Side-chain swaps in a nanobody directed at a cupin barrel protein

The target was a Cupin 2 conserved barrel domain protein, or possibly one domain of it, with this sequence: MNIFDLRDLSENEEIIKILAENENIKIEKIISTGQITDWQVSEKNEFVILIQGEAEIEFFEKKNLKKNEKIIENKSRTKNKKLKLLKGDTVLINRMEKHRVSYTSKSPCCIWVCIFFD

The site lay across β-strands and neighbouring loops of the target. The strands supplied hydrophobic side chains (I16, I18, I25, I30, F116, F117) interspersed with charged ones (E21, K26, E28). The loops added E13, E23, N24, M96 and the stretch from Q40 to K44.

The binder was a 126-residue nanobody (VHH) with this starting sequence: AVQLQASGGGFVQPGGSLRLSCAASGFSVQVYAMGWFRQAPGKEREFVSAILWWGGKTYYADSVKGRFTISRDNSKNTVYLQMNSLRAEDTATYYCARFVRSVRWSDFSPSYVDVWGQGTQVTVSS

Predicted structure:
């Protein structure tokens, strides 16, 4: 399979194809063309490689209540970390880490390789 | 276009068997958690079974454990529900479902379904 193959491109849905898998690892190719996601968590670690395009991943910043006392209201003090990704950038998303894709480019489209593991 | 087409419903006597099929188009069934829900007249749609995209793990509602088996044929892009030892209370419209990719593995609420199939009727009558 060629990761730059863009057949079946869709404006409404990301295209997801399995490149390899076994009981320990799953490797996917994902093509995004402007799609974004809601907040999500995974029970697997995810290593992300942006092969092509530009994207942004937003991480929900959980308050460290132990360091700052438990008196801080979440509403006005929640700051999400935004990570901009350019071609060739990588990021590790740990299991249970709440995140969302907040931006994907259309021209060029995003090509992702995502590796899921324990 | 993303579509789910459920089929295989019908009329069956108690103790009988049916096999439901859910053919998917516009996406691969092996990259999403897939499942079945059912709805009897006047009742809310309830979870029946799911199969995860990772490892093929399966989940069942307590009312169907041991009688129903969910499976997936990736080459046909189809999900199945084998229903054995059918009872009158299994009478319902059965819906195939695709869950959002971010579904937690033990929470199969209808609110996590992003694509519903058209229903197929199962009627179990003595």
């Amino acid at each position: 399979m060629n990761i730059f193959d863009l057949r079946d491109l869709s404006e409404n849905e990301e295209i997801i194809k399995i490149l390899a898998e076994n009981e320990n690892i799953k490797i996917e190719k994902i093509i995004s063309t402007g799609q974004i996601t809601d907040w999500q968590v995974s029970e697997k670690n995810e290593f992300v490689i942006l092969i092509q395009g530009e994207a942004e991943i937003e991480f929900f910043e959980k308050k460290n209540l132990k360091k700052n006392e438990k008196i801080i209201e979440n509403k006005s003090r929640t700051k999400n970390k935004k990570l901009k990704l350019l071609k060739g950038d990588t990021v590790l998303i740990n299991r249970m880490e709440k995140h969302r894709v907040s931006y994907t480019s259309k021209s060029p489209c995003c090509i992702w390789v995502c590796i899921f593991f324990d | 276009a993303v579509q789910l087409q459920a089929s295989g419903g019908g009329f069956v006597q108690p103790g009988g068997s049916l096999r439901l099929s859910c053919a998917a188009s516009g996406f691969s069934v092996q990259v999403y958690a897939m499942g079945w829900f059912r709805q009897a007249p006047g009742k809310e749609r309830e979870f029946v079974s799911a199969i995860l995209w990772w490892g093929g793990k399966t989940y069942y509602a307590d009312s169907v454990k041991g009688r129903f088996t969910i499976s997936r044929d990736n080459s046909k892009n189809t999900v199945y529900l084998q229903m054995n030892s059918l009872r009158a209370e299994d009478t319902a419209t059965y819906y195939c479902a695709r869950f959002v990719r971010s579904v937690r593995w033990s929470d199969f609420s209808p609110s996590y379904v992003d694509v519903w199939g058209q229903g197929t009727q199962v009627t179990v009558s003595s």

Every effect reported here rests on a computed assessment of a predicted structure, and nothing was measured. Each mutant was made from, and compared with, the best design up to that point, called the working design. Numbering is sequential along each chain and follows no antibody scheme. Residues belong to the binder unless assigned to the target.

Next to the starting design, the S102A mutant was predicted to bind far worse. S102, in CDR3, had rested against target Q40, and with alanine the binder could not be placed reliably. The swap removed only a hydroxyl group, and that modest contact did not explain so large a loss.

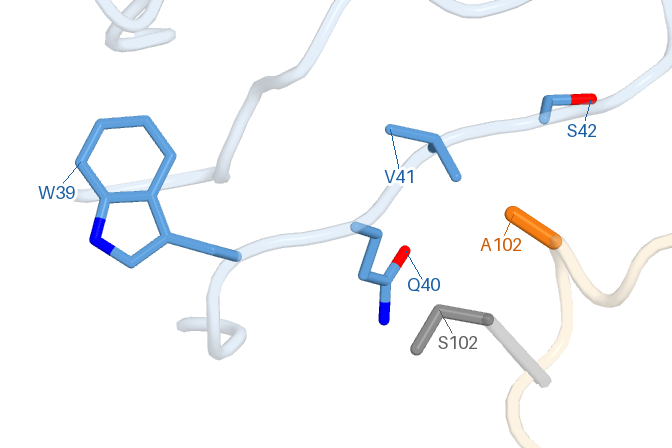
The S102A swap beside target Q40, V41 and S42, with the old side chain in gray, the new one in orange and target residues in blue. Throughout, dashed lines are the polar contacts of just the one model drawn; only those that persist from model to model count as bonds in the text.

When S102F and R104L were introduced together into CDR3, predicted binding improved. F102 kept the contact with target Q40 and reached on to target S42 and F116. L104 lay against target V41, as arginine had, and also met target E43 and M96. Broader nonpolar contact plausibly outweighed the loss of the backbone hydrogen bond between Q30 and target K26, and of the contact between W105 and target E43. This mutant did not separate the two swaps, and both entered the working design.

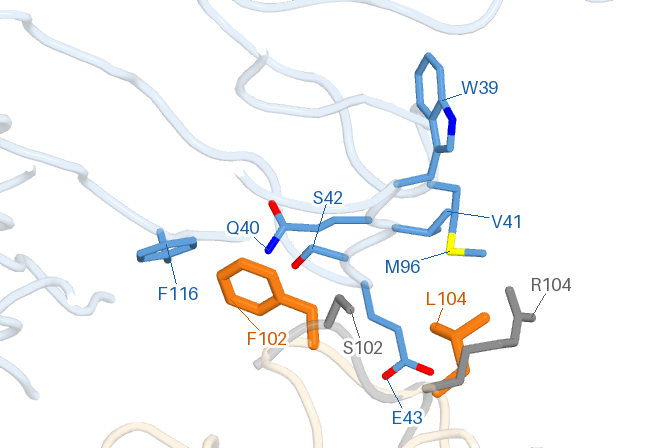
S102F and R104L with target Q40 to E43, M96 and F116.

The binder bearing R98P was modelled to engage the target far less tightly than the working design. R98, at the base of CDR3, had formed a salt bridge with target E13, and the mutant had no dependable binding mode. Losing that charge pair was a likely cause, although proline may also have strained the backbone.

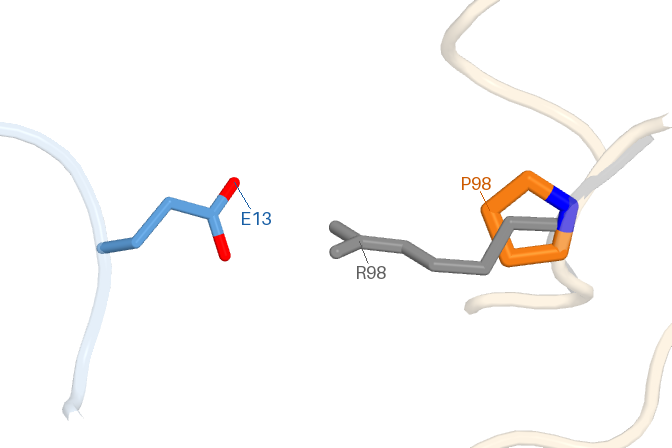
R98P, overlaid on the earlier design's pose, near target E13.

Carrying W53Q, the binder was severely impaired in predicted binding. In CDR2, W53 had made a backbone hydrogen bond with target K26 and lain against target K26, K44 and F116. An indole ring suits such a surface, since lysine side chains are hydrocarbon for most of their length. Glutamine apparently offered nothing adequate in exchange, and no trustworthy complex emerged.

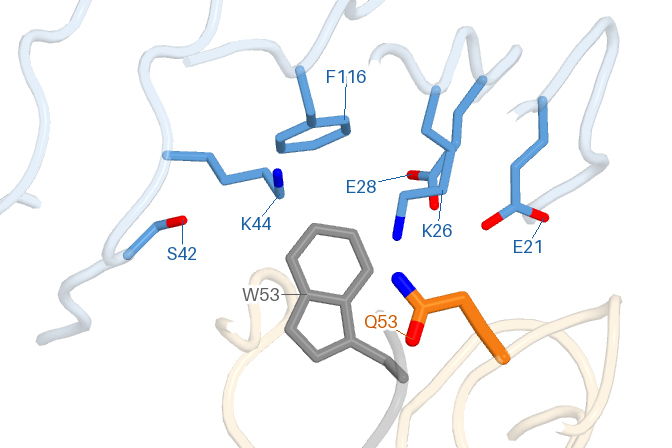
W53Q among target K26, K44 and F116.

The double mutant W53P with R98L showed a large loss in computed affinity. It gave up both the ring that met target K26, K44 and F116 and the charge that paired with target E13. Its position on the target was uncertain, and either swap could have been responsible.

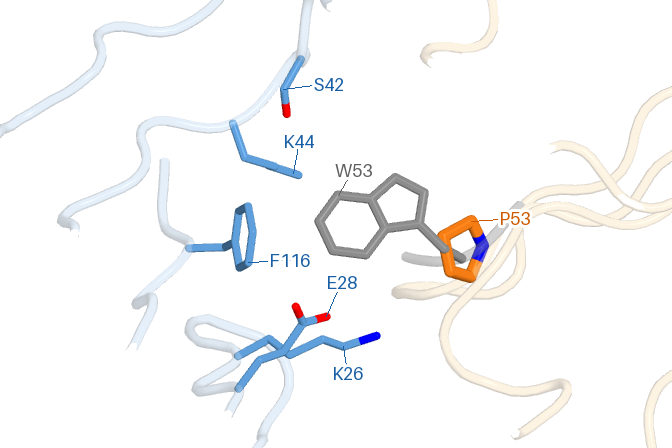
W53P, overlaid on the earlier design's pose, with target K26, K44 and F116.

With W53D, predicted binding stayed about where it was. Aspartate lost the tryptophan's packing and backbone hydrogen bond but formed a salt bridge with target K26, while sitting close to the like charge of target E28. Neighbouring W54 gained contact with target E21 and a hydrogen bond to the backbone of target N22, and F102 lost contact with target S42. The charge pair, unavailable to glutamine, may have helped compensate for the missing ring. The working design kept W53.

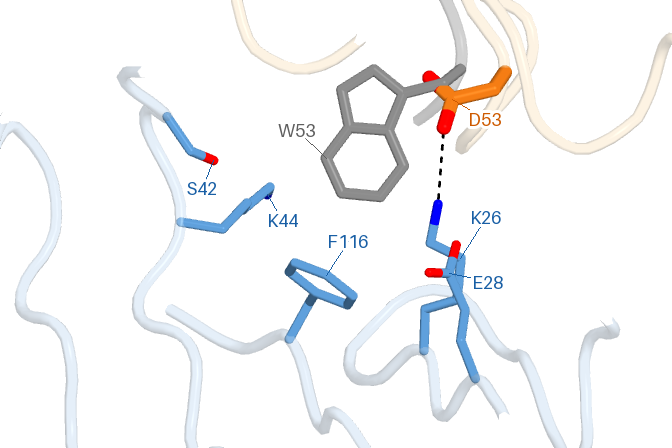
W53D with target K26, E28, K44 and F116.

Compared with the working design, the L104R mutant was expected to bind worse. Leucine had fitted against target V41, E43 and M96, whereas the restored arginine only grazed them. Q30 regained its backbone hydrogen bond with target K26, and W54 gained a hydrogen bond to the backbone of target N22 and contact with target F117, but these did not make up the difference. The reversal showed that leucine contributed in its own right, probably through its fit, even with an acidic target residue nearby.

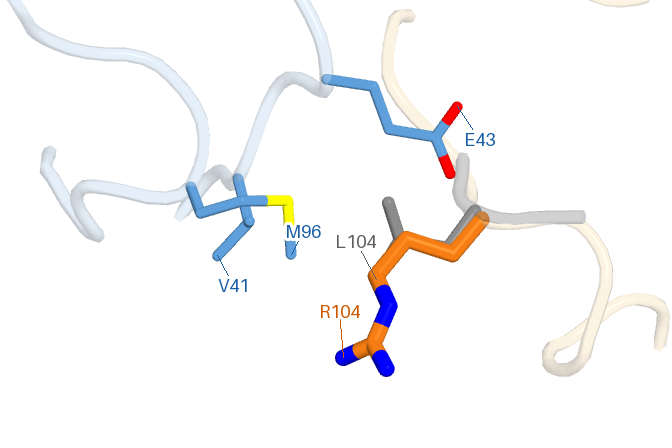
L104R with target V41, E43 and M96.

When F102N was introduced, predicted binding declined. Phenylalanine had spanned target Q40, S42 and F116, and asparagine retained only the serine contact. The small amide presumably could not cover the surface that the aromatic ring had.

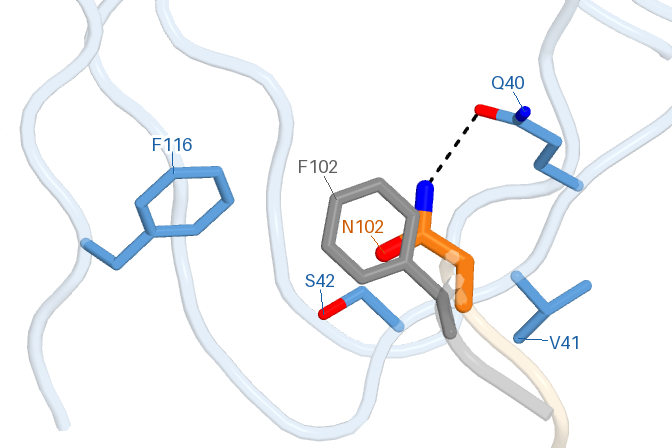
F102N with target Q40, S42 and F116.

The binder bearing Q30Y and W53F was computed to hold the target much less tightly than the working design. Q30, in CDR1, had touched target I18, and W53 had sat against target K26, K44 and F116. No reliable arrangement was found for the mutant, so the bulkier residue at 30 and the smaller ring at 53 could not be judged separately.

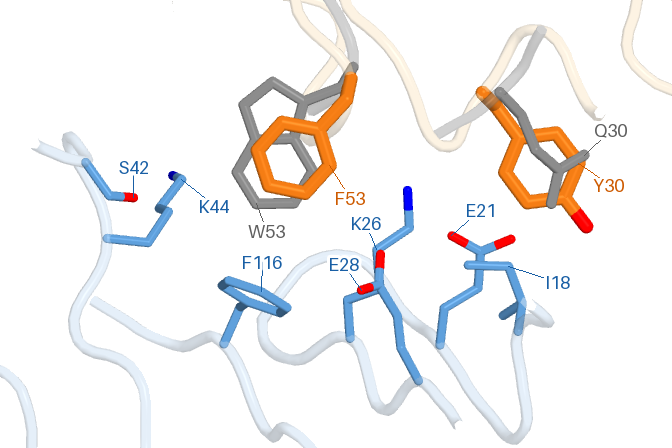
Q30Y and W53F with target I18, E21, K26, K44 and F116.

Carrying R101V, the binder was greatly weakened in modelled binding and had no well-defined position on the target. R101, in CDR3, had both lain along target I16 and formed a salt bridge with target E28. Arginine's long hydrocarbon stem and charged tip matched this mixed patch, and valine probably failed for want of reach and charge.

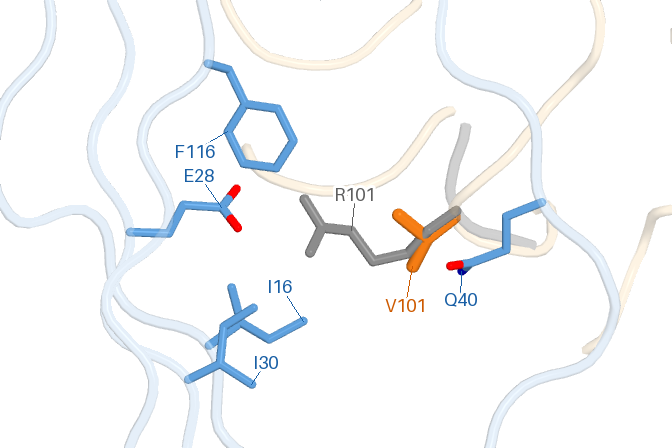
R101V, overlaid on the earlier design's pose, with target I16, E28 and I30.

Mutant R98I gave a large loss in predicted affinity, with no credible docked structure. Isoleucine could not replace the salt bridge to target E13. Because it lacks proline's backbone constraint, this result strengthened the inference that the arginine side chain itself mattered.

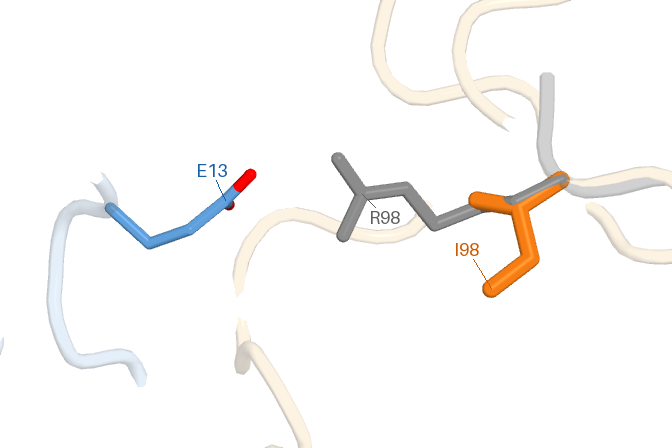
R98I, overlaid on the earlier design's pose, near target E13.

With W105P in CDR3, predicted binding went up. The tryptophan had made no consistent contact with the target in the working design. Proline only brushed target E43, and L104 lost its contact with target M96, so the contacts did not explain the gain. Proline may have restricted the loop to a favourable shape. The swap was carried forward.

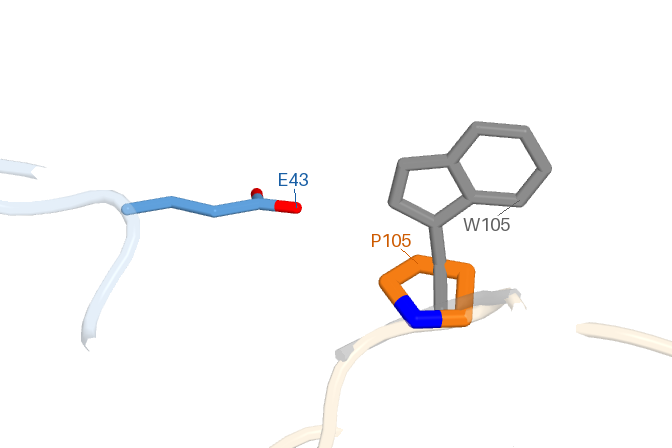
W105P near target E43.

Next to the new working design, the mutant combining R101M and F102Q was predicted to bind far worse and could not be positioned with confidence. Methionine offered a long side chain for target I16 but no charge for target E28, while glutamine removed the ring that had met target Q40, S42 and F116. Both changes may have contributed.

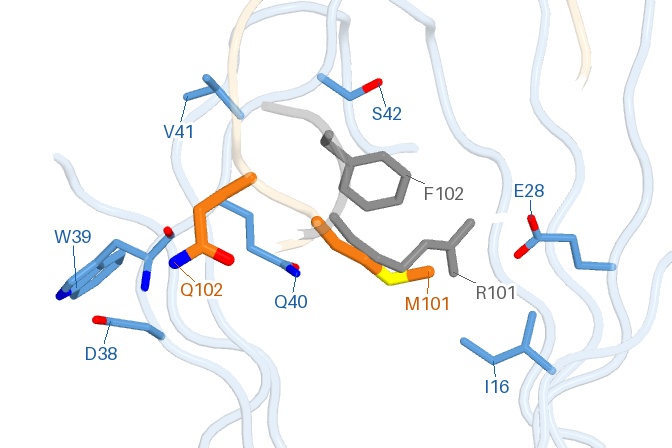
R101M and F102Q, overlaid on the earlier design's pose, with target I16, E28, Q40 and S42.

When L104I was introduced, computed binding fell. Leucine had contacted target V41 and E43, but isoleucine kept only the latter. The two residues are isomers of similar hydrophobicity, so the loss pointed to shape, with branching next to the backbone apparently fitting this loop less well.

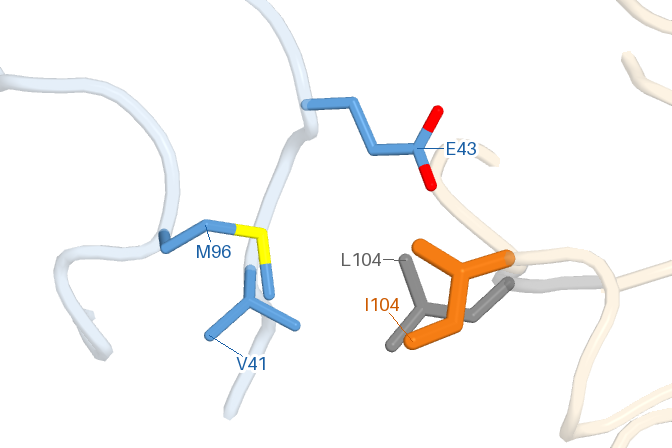
L104I with target V41, E43 and M96.

The binder bearing V31N and W54F was expected to engage the target less tightly than the working design. V31, in CDR1, had nestled against target I16 and I18. Asparagine still touched target I16 and hydrogen-bonded to its backbone, but lost target I18. In CDR2, F54 kept the tryptophan's contacts with target I25, K26, K44 and F116 but not with target N24. Elsewhere, Q30 recovered its backbone hydrogen bond with target K26 and L104 lost target V41. Reduced packing seemed to outweigh the added hydrogen bonds, although neither swap was tested alone.

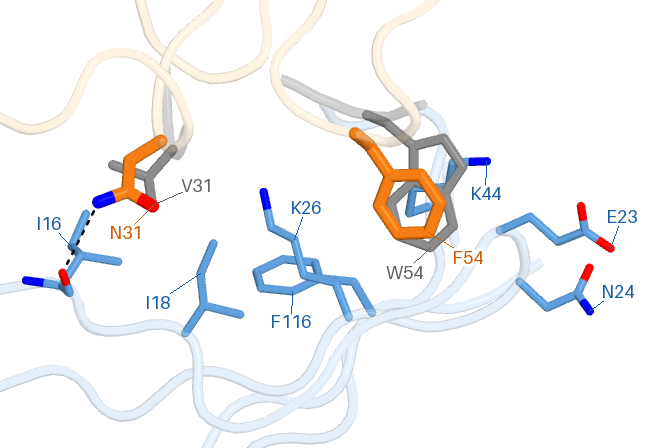
V31N and W54F with target I16, I18, N24, K26, K44 and F116.

Carrying G26E, the binder was essentially unchanged in predicted binding. Neither glycine nor glutamate at this CDR1 position made lasting contact with the target, so the added charge presumably had little to act on. The swap was not kept.

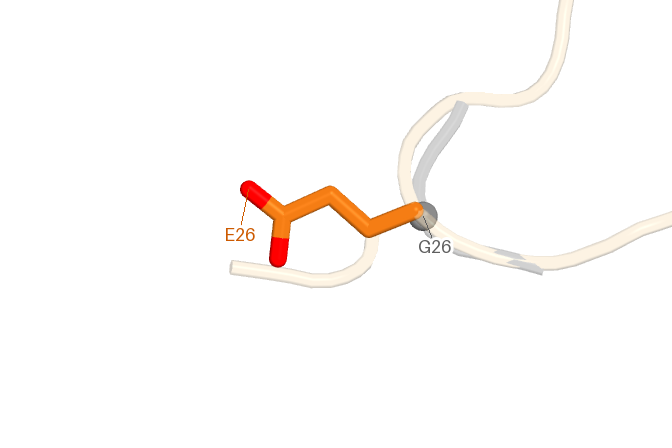
G26E, with no target residue close enough to be drawn.

Mutant L52S showed a gain in computed affinity. This CDR2 position had no persistent target contact before or after the swap, but Q30 regained its backbone hydrogen bond with target K26 and L104 again met target M96. The effect was probably indirect, with the smaller residue perhaps letting the binding loops settle differently. S52 joined the working design.

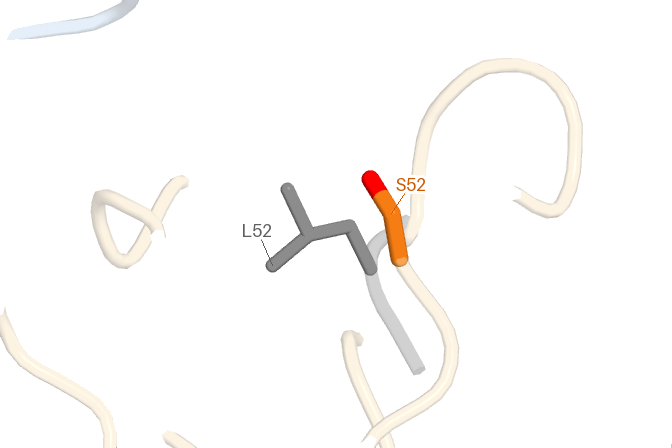
L52S, with no target residue close enough to be drawn.

With R101K and F102T together, predicted binding went down sharply. Lysine preserved both the contact with target I16 and the salt bridge to target E28. Threonine kept target S42 and added a hydrogen bond to the backbone of target V41, but lost target Q40 and F116. That resembled F102N and suggested that the missing ring contributed, although a cost from lysine could not be excluded.

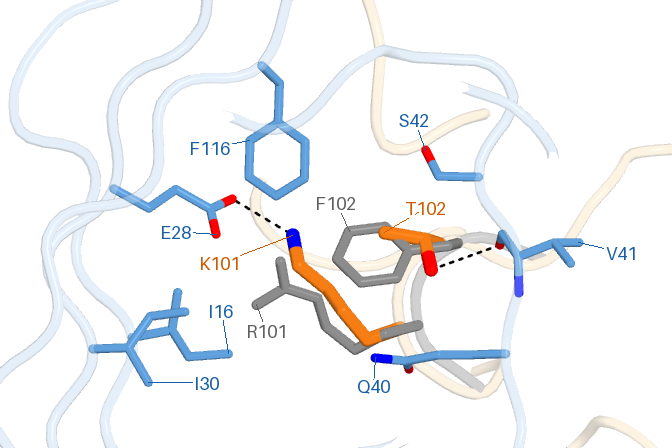
R101K and F102T with target I16, E28, Q40, V41, S42 and F116.

The best design overall carried L52S, S102F, R104L and W105P. Its interface was modelled with confidence, and it was predicted to bind far better than the starting design. Its sequence was: AVQLQASGGGFVQPGGSLRLSCAASGFSVQVYAMGWFRQAPGKEREFVSAISWWGGKTYYADSVKGRFTISRDNSKNTVYLQMNSLRAEDTATYYCARFVRFVLPSDFSPSYVDVWGQGTQVTVSS

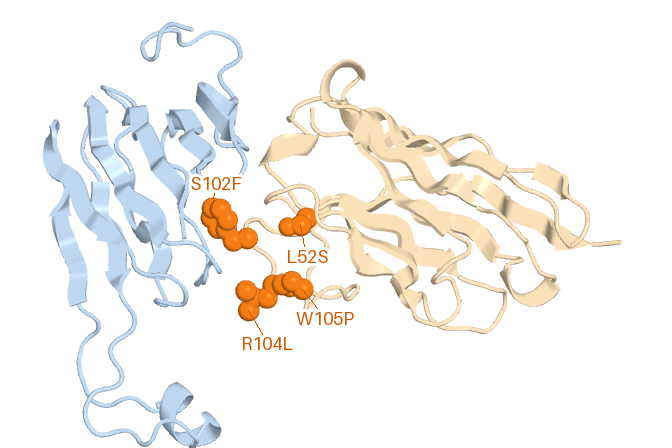
The whole final complex, with the target in pale blue, the binder in pale orange and the side chains that differ from the start as orange spheres.

Taken together, the predictions favoured a binder that paired with the target's acidic residues while covering the nonpolar surface around them. Arginine was preferred at 98, opposite target E13, and at 101, opposite target I16 and E28. Every mutant that replaced either fared far worse. Phenylalanine was favoured at 102, where it reached target Q40, S42 and F116, and leucine at 104, against target V41, E43 and M96. W53 and W54 covered the patch around target K26, K44 and F116, with aspartate a comparable alternative at 53. Q30 and V31 met the target strand carrying I16 and I18, and in the best design Q30 also hydrogen-bonded to target E21, although positions 30, 31 and 54 were changed only in double mutants. Beside the main contacts, serine at 52 and proline at 105 were preferred to the bulkier originals. The predictions argued against uncharged residues at 98 or 101, small side chains at 102, glutamine at 53, and arginine or isoleucine at 104. Mutants that exchanged close packing for new hydrogen bonds alone were also predicted to bind less well.